The target is the toxin co-regulated pilus biosynthesis Q family protein from Xanthomonadales.

Target sequence: MNRYDDTPTEIPLAVPYAYYAAPMDGTLKVMLTRWSSDTGMKLSYRLRSDFTLPKAASQIHTSEARDAASQLSAIYAPQGIAVVIEGPQIIVEEVSHITAPSVPGATPPNAQASAPTPAKPATPDTK

Starting minibinder: PSPKLIEEFWDEREKVMPIIGKAVKKYFKENGISGEGREERMRDYQNEREQIAFAELWRRLLARQ

Here is the predicted structure of the unmutated complex.
């Protein structure tokens, strides 16, 4: 419990990498570039612009890349951005709205009713 | 830098980000800047302005130590 987010970083040779947002990273792309460079992962940054790191990103401190990506996705959901880990790759992409998977078979009863209507209610709105 | 200073930096950044964002949107609107890629250009401009402001903010915070 007394791990502080601002002490990075004395990384011994065998310690798991800690994904965290340093305020001096400045932006999402810079931070993800640092994460991918440090871990040997590949960054697939599919946005046309960069996004500033908000203070909410400072709460990220984890040894699991998927957990970090999930937190970032929650932070940037109002801008329609998702961060996903796929194997050795960090992917950043727009999620224009929810998948439009009106697919086949069905009215996705949940899509509008309850489970995965992430677009409107999950991202509070406007932003 | 101390943990306390880093936390203050995050807090101060949070205050300036929306101010800069509003100013950039106002600037693009008042100057009639439009066309393809306008959102991308606004975002890039906002990021540039923010990083400049953050660097100055950080320097001032360090000078108080």
């Amino acid at each position: 419990m007394n791990r502080y987010d601002d002490t990075p970083t004395e990384i011994p040779l065998a310690v798991p990498y800690a994904y965290y947002a340093a305020p001096m990273d400045g932006t999402l792309k810079v931070m993800l570039t640092r994460w991918s460079s440090d871990t040997g992962m590949k960054l697939s940054y599919r946005l046309r612009s960069d996004f500033t790191l908000p203070k909410a990103a400072s709460q990220i401190h984890t040894s699991e890349a998927r957990d970090a990506a999930s937190q970032l996705s929650a932070i940037y959901a109002p801008q329609g951005i998702a961060v996903v880990i796929e194997g050795p790759q960090i992917i950043v992409e727009e999620v224009s709205h929810i998948t439009a998977p009106s697919v086949p078979g069905a009215t996705p009863p949940n899509a509008q009713a309850s489970a995965p209507t992430p677009a409107k209610p999950a991202t509070p709105d406007t932003k | 830098p101390s943990p306390k200073l880093i936390e203050e930096f995050w807090d101060e950044r949070e205050k300036v980000m929306p101010i800069i964002g509003k100013a950039v949107k106002k600037y693009f609107k008042e100057n009639g800047i439009s066309g393809e890629g306008r959102e991308e250009r606004m975002r890039d401009y906002q990021n540039e302005r923010e990083q400049i402001a953050f660097a100055e903010l950080w320097r001032r915070l360090l000078a108080r130590q």

All structures and binding outcomes here are computed predictions, not measurements.

## Mutant 1

Problem: What happens to binding when glutamate 40, in the binder's second helix, is changed to aspartate?

Solution: It likely goes up, and this becomes the working design. Glu40 only rests against the target's Arg48. Asp40 forms a salt bridge with that arginine and hydrogen-bonds to neighbouring Ser49, while binder Asp44 gains contacts with target Ser49 and the Asp50 backbone. The shorter side chain may let the helix settle against this loop.

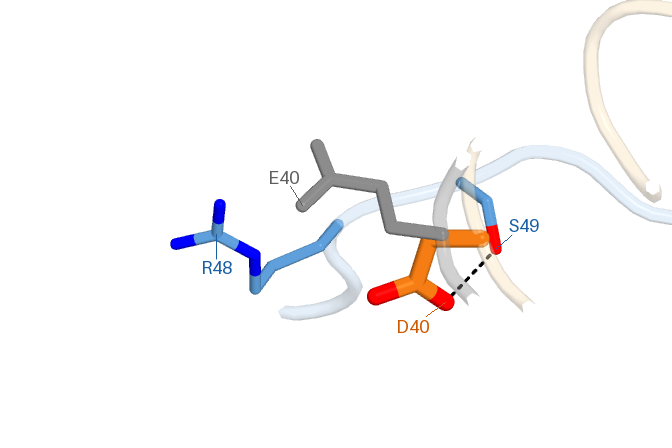
Glutamate 40 to aspartate beside Arg48 and Ser49, with the old side chain gray, the new one orange and target residues blue. Each close-up shows one of several predicted models, with close polar atoms joined by dashes; a bond that most other predictions lack is treated as absent in the text.

## Mutant 2

Problem: Is the binder predicted to be better with lysine 4 to glutamate and asparagine 31 to arginine, both in its first helix?

Solution: Yes, predicted better, and both replacements are carried forward. Neither position keeps contact with the target before or after, so the contacts offer no explanation, and neither replacement can be credited alone.

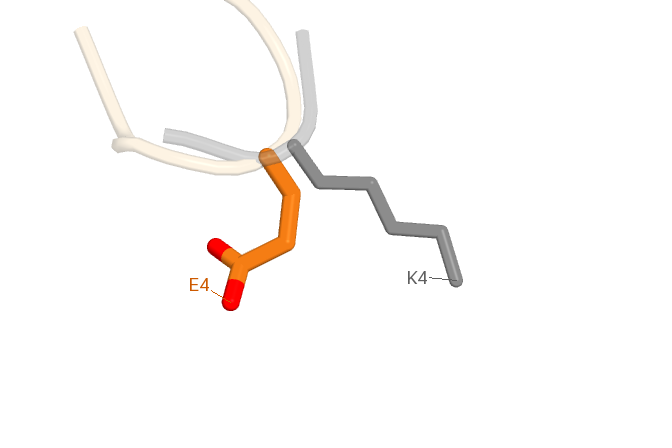
Lysine 4 to glutamate, with no target residue near enough to draw.

## Mutant 3

Problem: If glutamine 51 to proline went into the second helix, would the complex be more or less stable?

Solution: Much less stable, by prediction. Gln51 lies against the target's Gly26 and Thr27; proline leaves both, and binder Asn47 loses its hydrogen bond to the target's Thr52 backbone. Lacking a backbone NH, proline probably also distorts the helix.

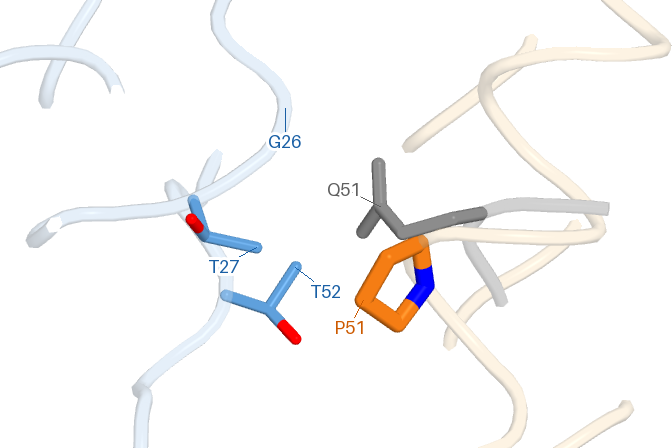
Glutamine 51 to proline near the target's Gly26, Thr27 and Thr52.

## Mutant 4

Problem: Only replacements expected to improve binding are kept. Does glutamate 14 to aspartate, in the first helix, qualify?

Solution: It doesn't; predicted binding falls sharply. Both acids touch the target's Lys55 and hydrogen-bond to its backbone. Elsewhere, binder Arg13 gains a bond to the target's Pro23 backbone, but Asn47 loses one to the target's Thr52 backbone and Gln51 leaves Gly26 and Thr27. Reaching Lys55 with a shorter side chain may pull the second helix out of place.

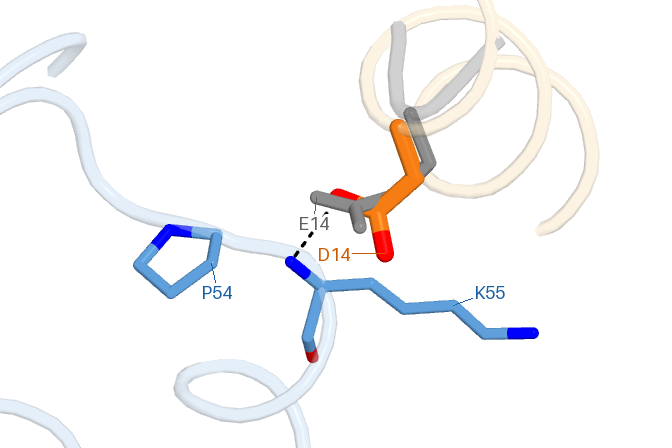
Glutamate 14 to aspartate by the target's Pro54 and Lys55, with the old binder laid onto the new pose.

## Mutant 5

Problem: Does the binder hold the target more tightly with asparagine 47 to threonine in its second helix?

Solution: The prediction says yes, and Thr47 joins the working design. Asn47 hydrogen-bonds to the target's Thr52 and Asp50 backbone. Threonine keeps the Asp50 bond and nestles against that residue, while binder Gln51 takes over bonding to Thr52. Binder Trp10 and Arg13 also engage the target's Pro23, though Asp40 and Arg43 lose their bonds to its Ser49. A compact side chain here seems to seat both helices better.

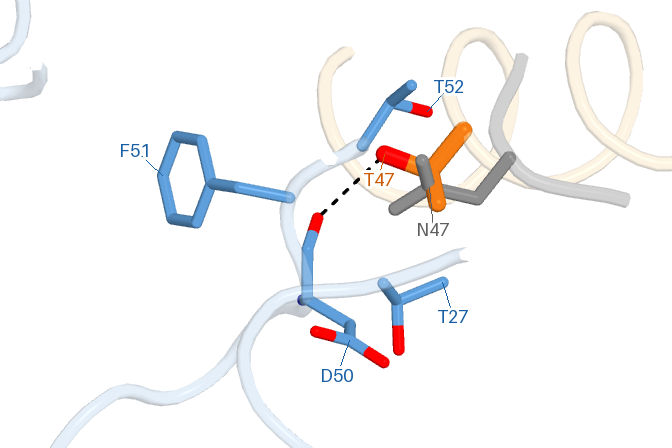
Asparagine 47 to threonine among the target's Thr27, Asp50, Phe51 and Thr52.

## Mutant 6

Problem: Characterise the binding outcome of glutamate 7 to aspartate in the first helix.

Solution: Predicted binding is essentially unchanged, so Glu7 stays. Its salt bridge to the target's Lys55 disappears with the shorter aspartate. That bridge appears dispensable, perhaps because binder Asp11 also pairs with the lysine.

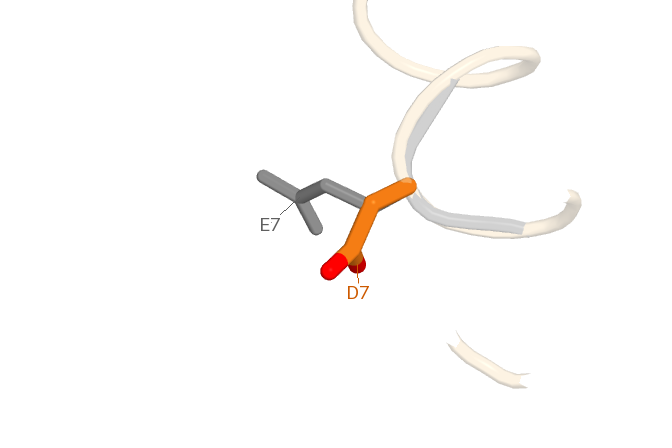
Glutamate 7 to aspartate, with the old binder laid onto the new pose and no target residue in range.

## Mutant 7

Problem: What happens to binding with glutamate 14 to arginine?

Solution: It likely drops steeply, and the model finds no reliable bound arrangement. Glu14 accepts a hydrogen bond from the target's Lys55 backbone. Arginine cannot do that and would bring positive charge up to the lysine. Taken with the aspartate mutant, this suggests that both charge and length matter.

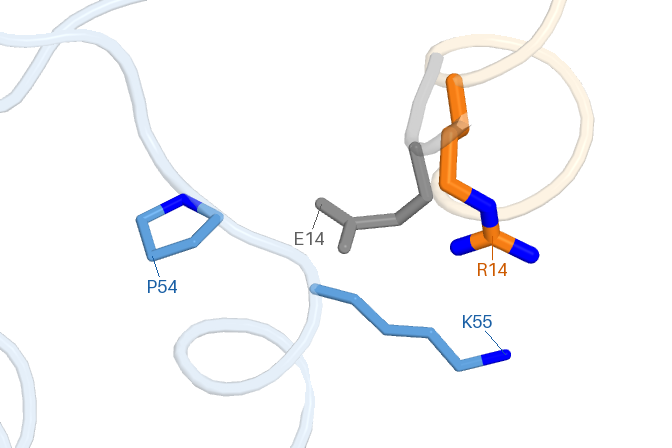
Glutamate 14 to arginine beside the target's Pro54 and Lys55.

## Mutant 8

Problem: Is tryptophan 10 to methionine, in the first helix, predicted to make a better binder?

Solution: No, predicted far worse. Trp10 fits among the target's Ala21, Ala22, Pro23, Leu53, Pro54, Lys55 and Ser58. Methionine reaches only Lys55 and Ser58, and the binder shifts, breaking the bond from its Arg13 to the Pro23 backbone. A slim hydrophobic chain apparently cannot replace the broad ring.

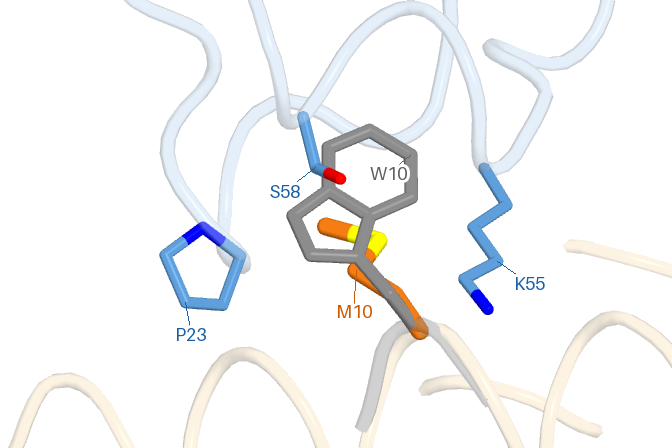
Tryptophan 10 to methionine near the target's Pro23, Lys55 and Ser58, with the old binder laid onto the new pose.

## Mutant 9

Problem: Would tryptophan 10 to glutamine leave the complex more or less stable?

Solution: Far less stable in the model, which cannot place the binder with confidence. Glutamine is smaller and polar, so it presumably neither fills the tryptophan's site nor suits the target's alanines, prolines and leucine there.

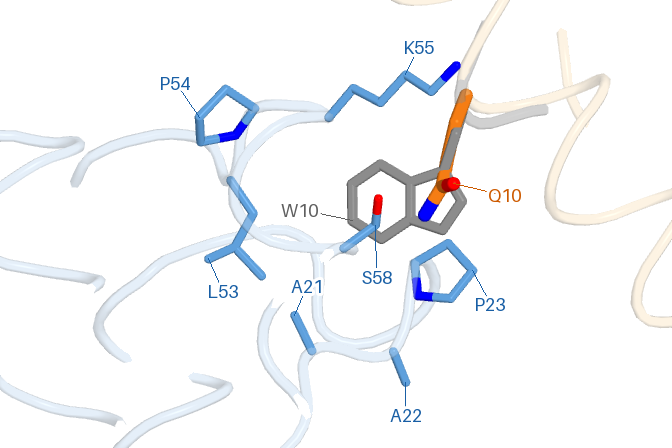
Tryptophan 10 to glutamine, laid onto the earlier pose among target residues Ala21 to Pro23, Leu53 to Lys55, and Ser58.

## Mutant 10

Problem: Does glutamate 7 to isoleucine, together with glutamine 51 to methionine, qualify as an improvement?

Solution: It doesn't; expected binding goes down greatly. Ile7 gives up the salt bridge to the target's Lys55. Met51 still touches target Gly26, Thr27 and Thr52, but lacks glutamine's hydrogen bonds to the Gly26 backbone and Thr52. Since Asp7 loses the same bridge harmlessly, position 51 is the likelier cause, though it is not isolated here.

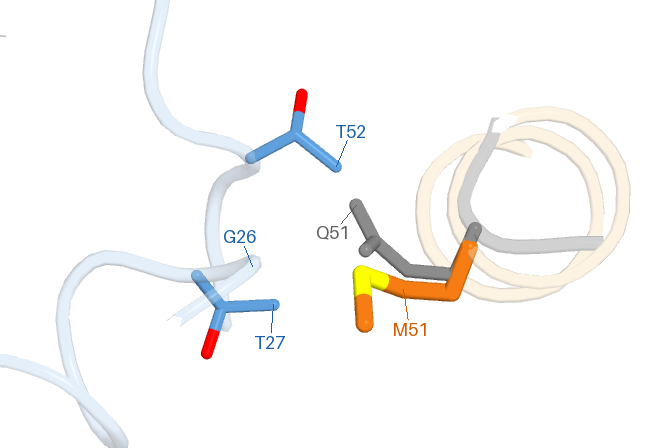
Glutamine 51 to methionine against the target's Gly26, Thr27 and Thr52.

## Mutant 11

Problem: Does the binder grip more tightly with arginine 43 to alanine and threonine 47 to histidine, both in the second helix?

Solution: Seemingly not; its predicted grip loosens greatly, and no trustworthy pose emerges. Arg43 normally lies along the target's Ser49 and Phe51, and Thr47 against its Asp50. Alanine may leave a gap and histidine may crowd the loop, but their effects cannot be separated.

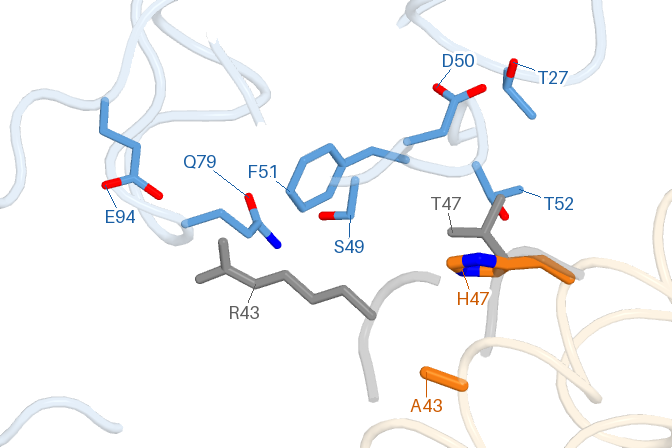
Arginine 43 to alanine and threonine 47 to histidine, near target residues including Ser49, Asp50, Phe51 and Thr52.

## Mutant 12

Problem: Characterise the binding outcome of arginine 43 to lysine.

Solution: Binding is predicted to be impaired. Lysine keeps the contacts with target Ser49 and Phe51 and adds a hydrogen bond to Gln79, while binder Asp44 swaps its bond to the target's Asp50 backbone for one to Ser49. Positive charge alone seems insufficient; arginine's flat guanidinium may fit the loop better.

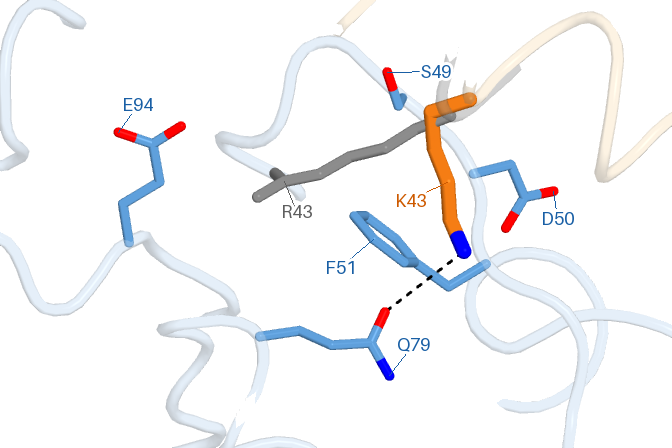
Arginine 43 to lysine near the target's Ser49, Asp50, Phe51, Gln79 and Glu94.

## Mutant 13

Problem: What happens to binding with phenylalanine 9 to glutamine in the first helix?

Solution: It likely falls a long way. Phe9 covers the target's Pro23 and Met24, whereas glutamine touches only Pro23. Binder Met17 also slips off target Pro54. The nonpolar patch probably needs a large hydrophobic partner.

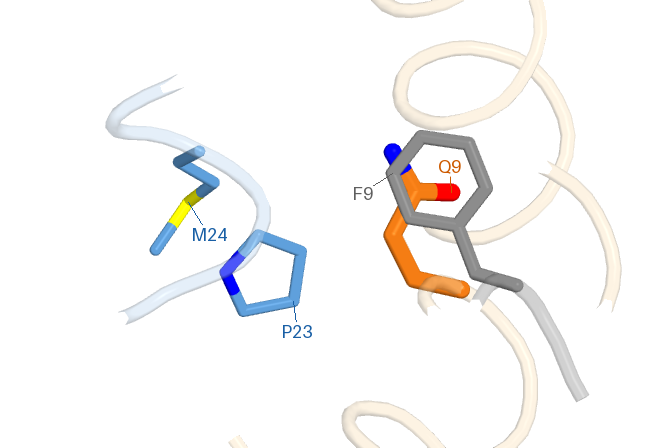
Phenylalanine 9 to glutamine beside the target's Pro23 and Met24.

## Mutant 14

Problem: Is alanine 55 to serine, in the binder's second helix, predicted to bind better?

Solution: No, predicted comparable, so alanine remains. Neither side chain makes lasting contact with the target, and the added hydroxyl seems to matter little.

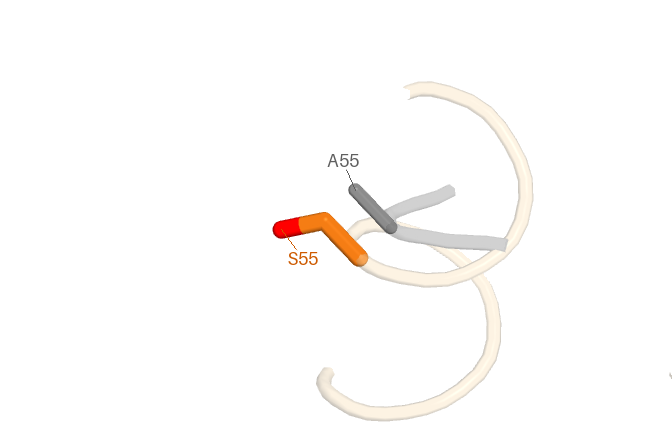
Alanine 55 to serine, with no target residue close enough to show.

## Mutant 15

Problem: With aspartate 40 to glutamate and threonine 47 to asparagine, would the complex be more or less stable?

Solution: Much less stable, as computed. These replacements restore the starting residues. Glu40 forms a salt bridge with the target's Arg48, where Asp40 by now merely touches it, so that bridge alone does not seem decisive. Asn47 reclaims target Thr52 as binder Gln51 loses its bond there, and binder Trp10 and Arg13 let go of target Pro23. This reversal fits the earlier gains from each compact residue.

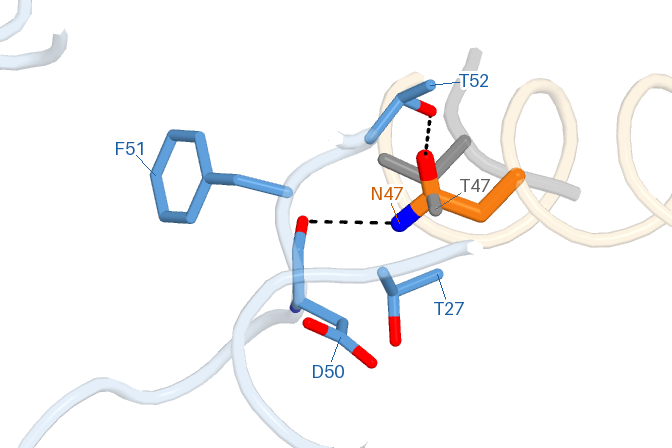
Threonine 47 to asparagine among the target's Thr27, Asp50, Phe51 and Thr52.

## Mutant 16

Problem: Does isoleucine 6 to valine, in the first helix, qualify for keeping?

Solution: It doesn't; predicted binding is flat. Both branched side chains rest on the target's Pro23, so isoleucine's extra carbon appears unnecessary.

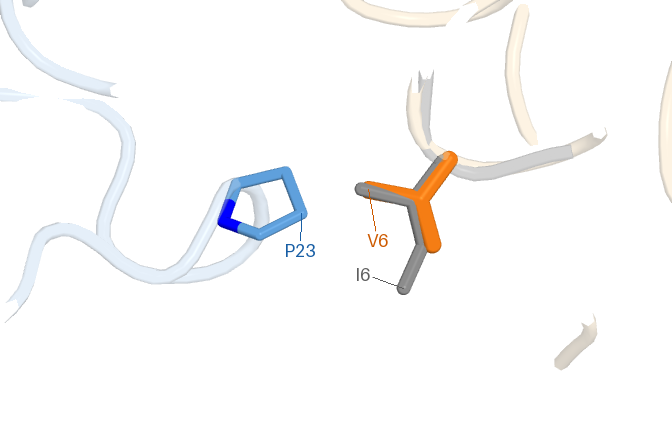
Isoleucine 6 to valine at the target's Pro23, with the old binder laid onto the new pose.

## Mutant 17

Problem: Does the binder hold on more tightly with aspartate 40 to glutamine and glutamine 51 to threonine?

Solution: Seemingly not; its modelled grip loosens. Gln40 trades contact with the target's Arg48 for a hydrogen bond to Ser49. Thr51 only grazes target Thr27 and Thr52, probably too short to make glutamine's bonds. Binder Trp10 and Arg13 also lose target Pro23. Either replacement could be responsible.

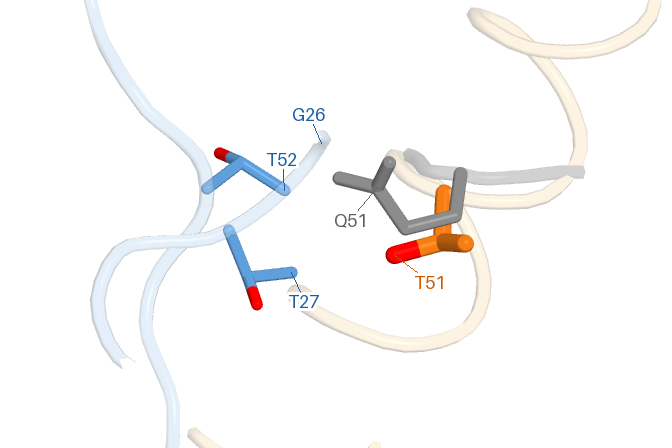
Glutamine 51 to threonine near the target's Gly26, Thr27 and Thr52.

## What the target wants

The best design is mutant 5, predicted to bind far better than the start. It carries lysine 4 to glutamate, asparagine 31 to arginine, glutamate 40 to aspartate and asparagine 47 to threonine.

Final sequence: PSPELIEEFWDEREKVMPIIGKAVKKYFKERGISGEGREDRMRDYQTEREQIAFAELWRRLLARQ

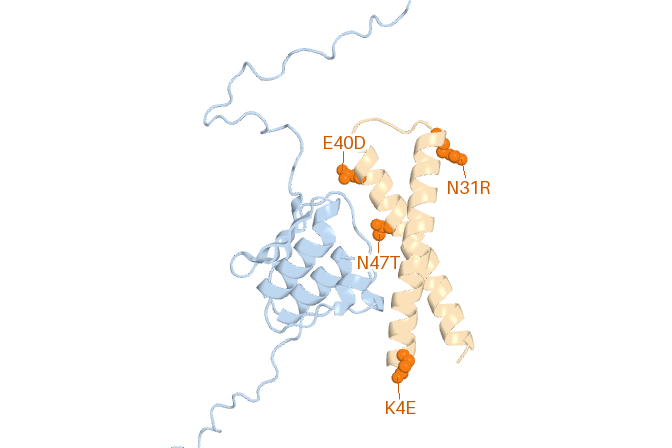
The final complex, with the target pale blue, the binder pale orange and the changed side chains as orange spheres.

On the binder's first helix, the predictions favor large aromatics: Trp10 between the target's Ala21–Pro23 and Leu53–Ser58 stretches, and Phe9 over its Pro23 and Met24. Position 14 needs glutamate's charge and reach for the target's Lys55 backbone.

On the second helix, they favor compact Asp40 and Thr47, with Arg43 between them, along the target's Arg48–Thr52 loop. Gln51 supplies a long polar side chain linking target Gly26 and Thr52. Binder Arg13, Met17, Glu50, Phe54 and Trp58 also touch the target but are untested.

Positions 6, 7 and 55 tolerate the conservative replacements tried. The predictions argue against shrinking the aromatics, shortening or reversing the charge of Glu14, putting lysine at 43 or proline at 51, and assuming that an extra hydrogen bond or salt bridge means tighter binding.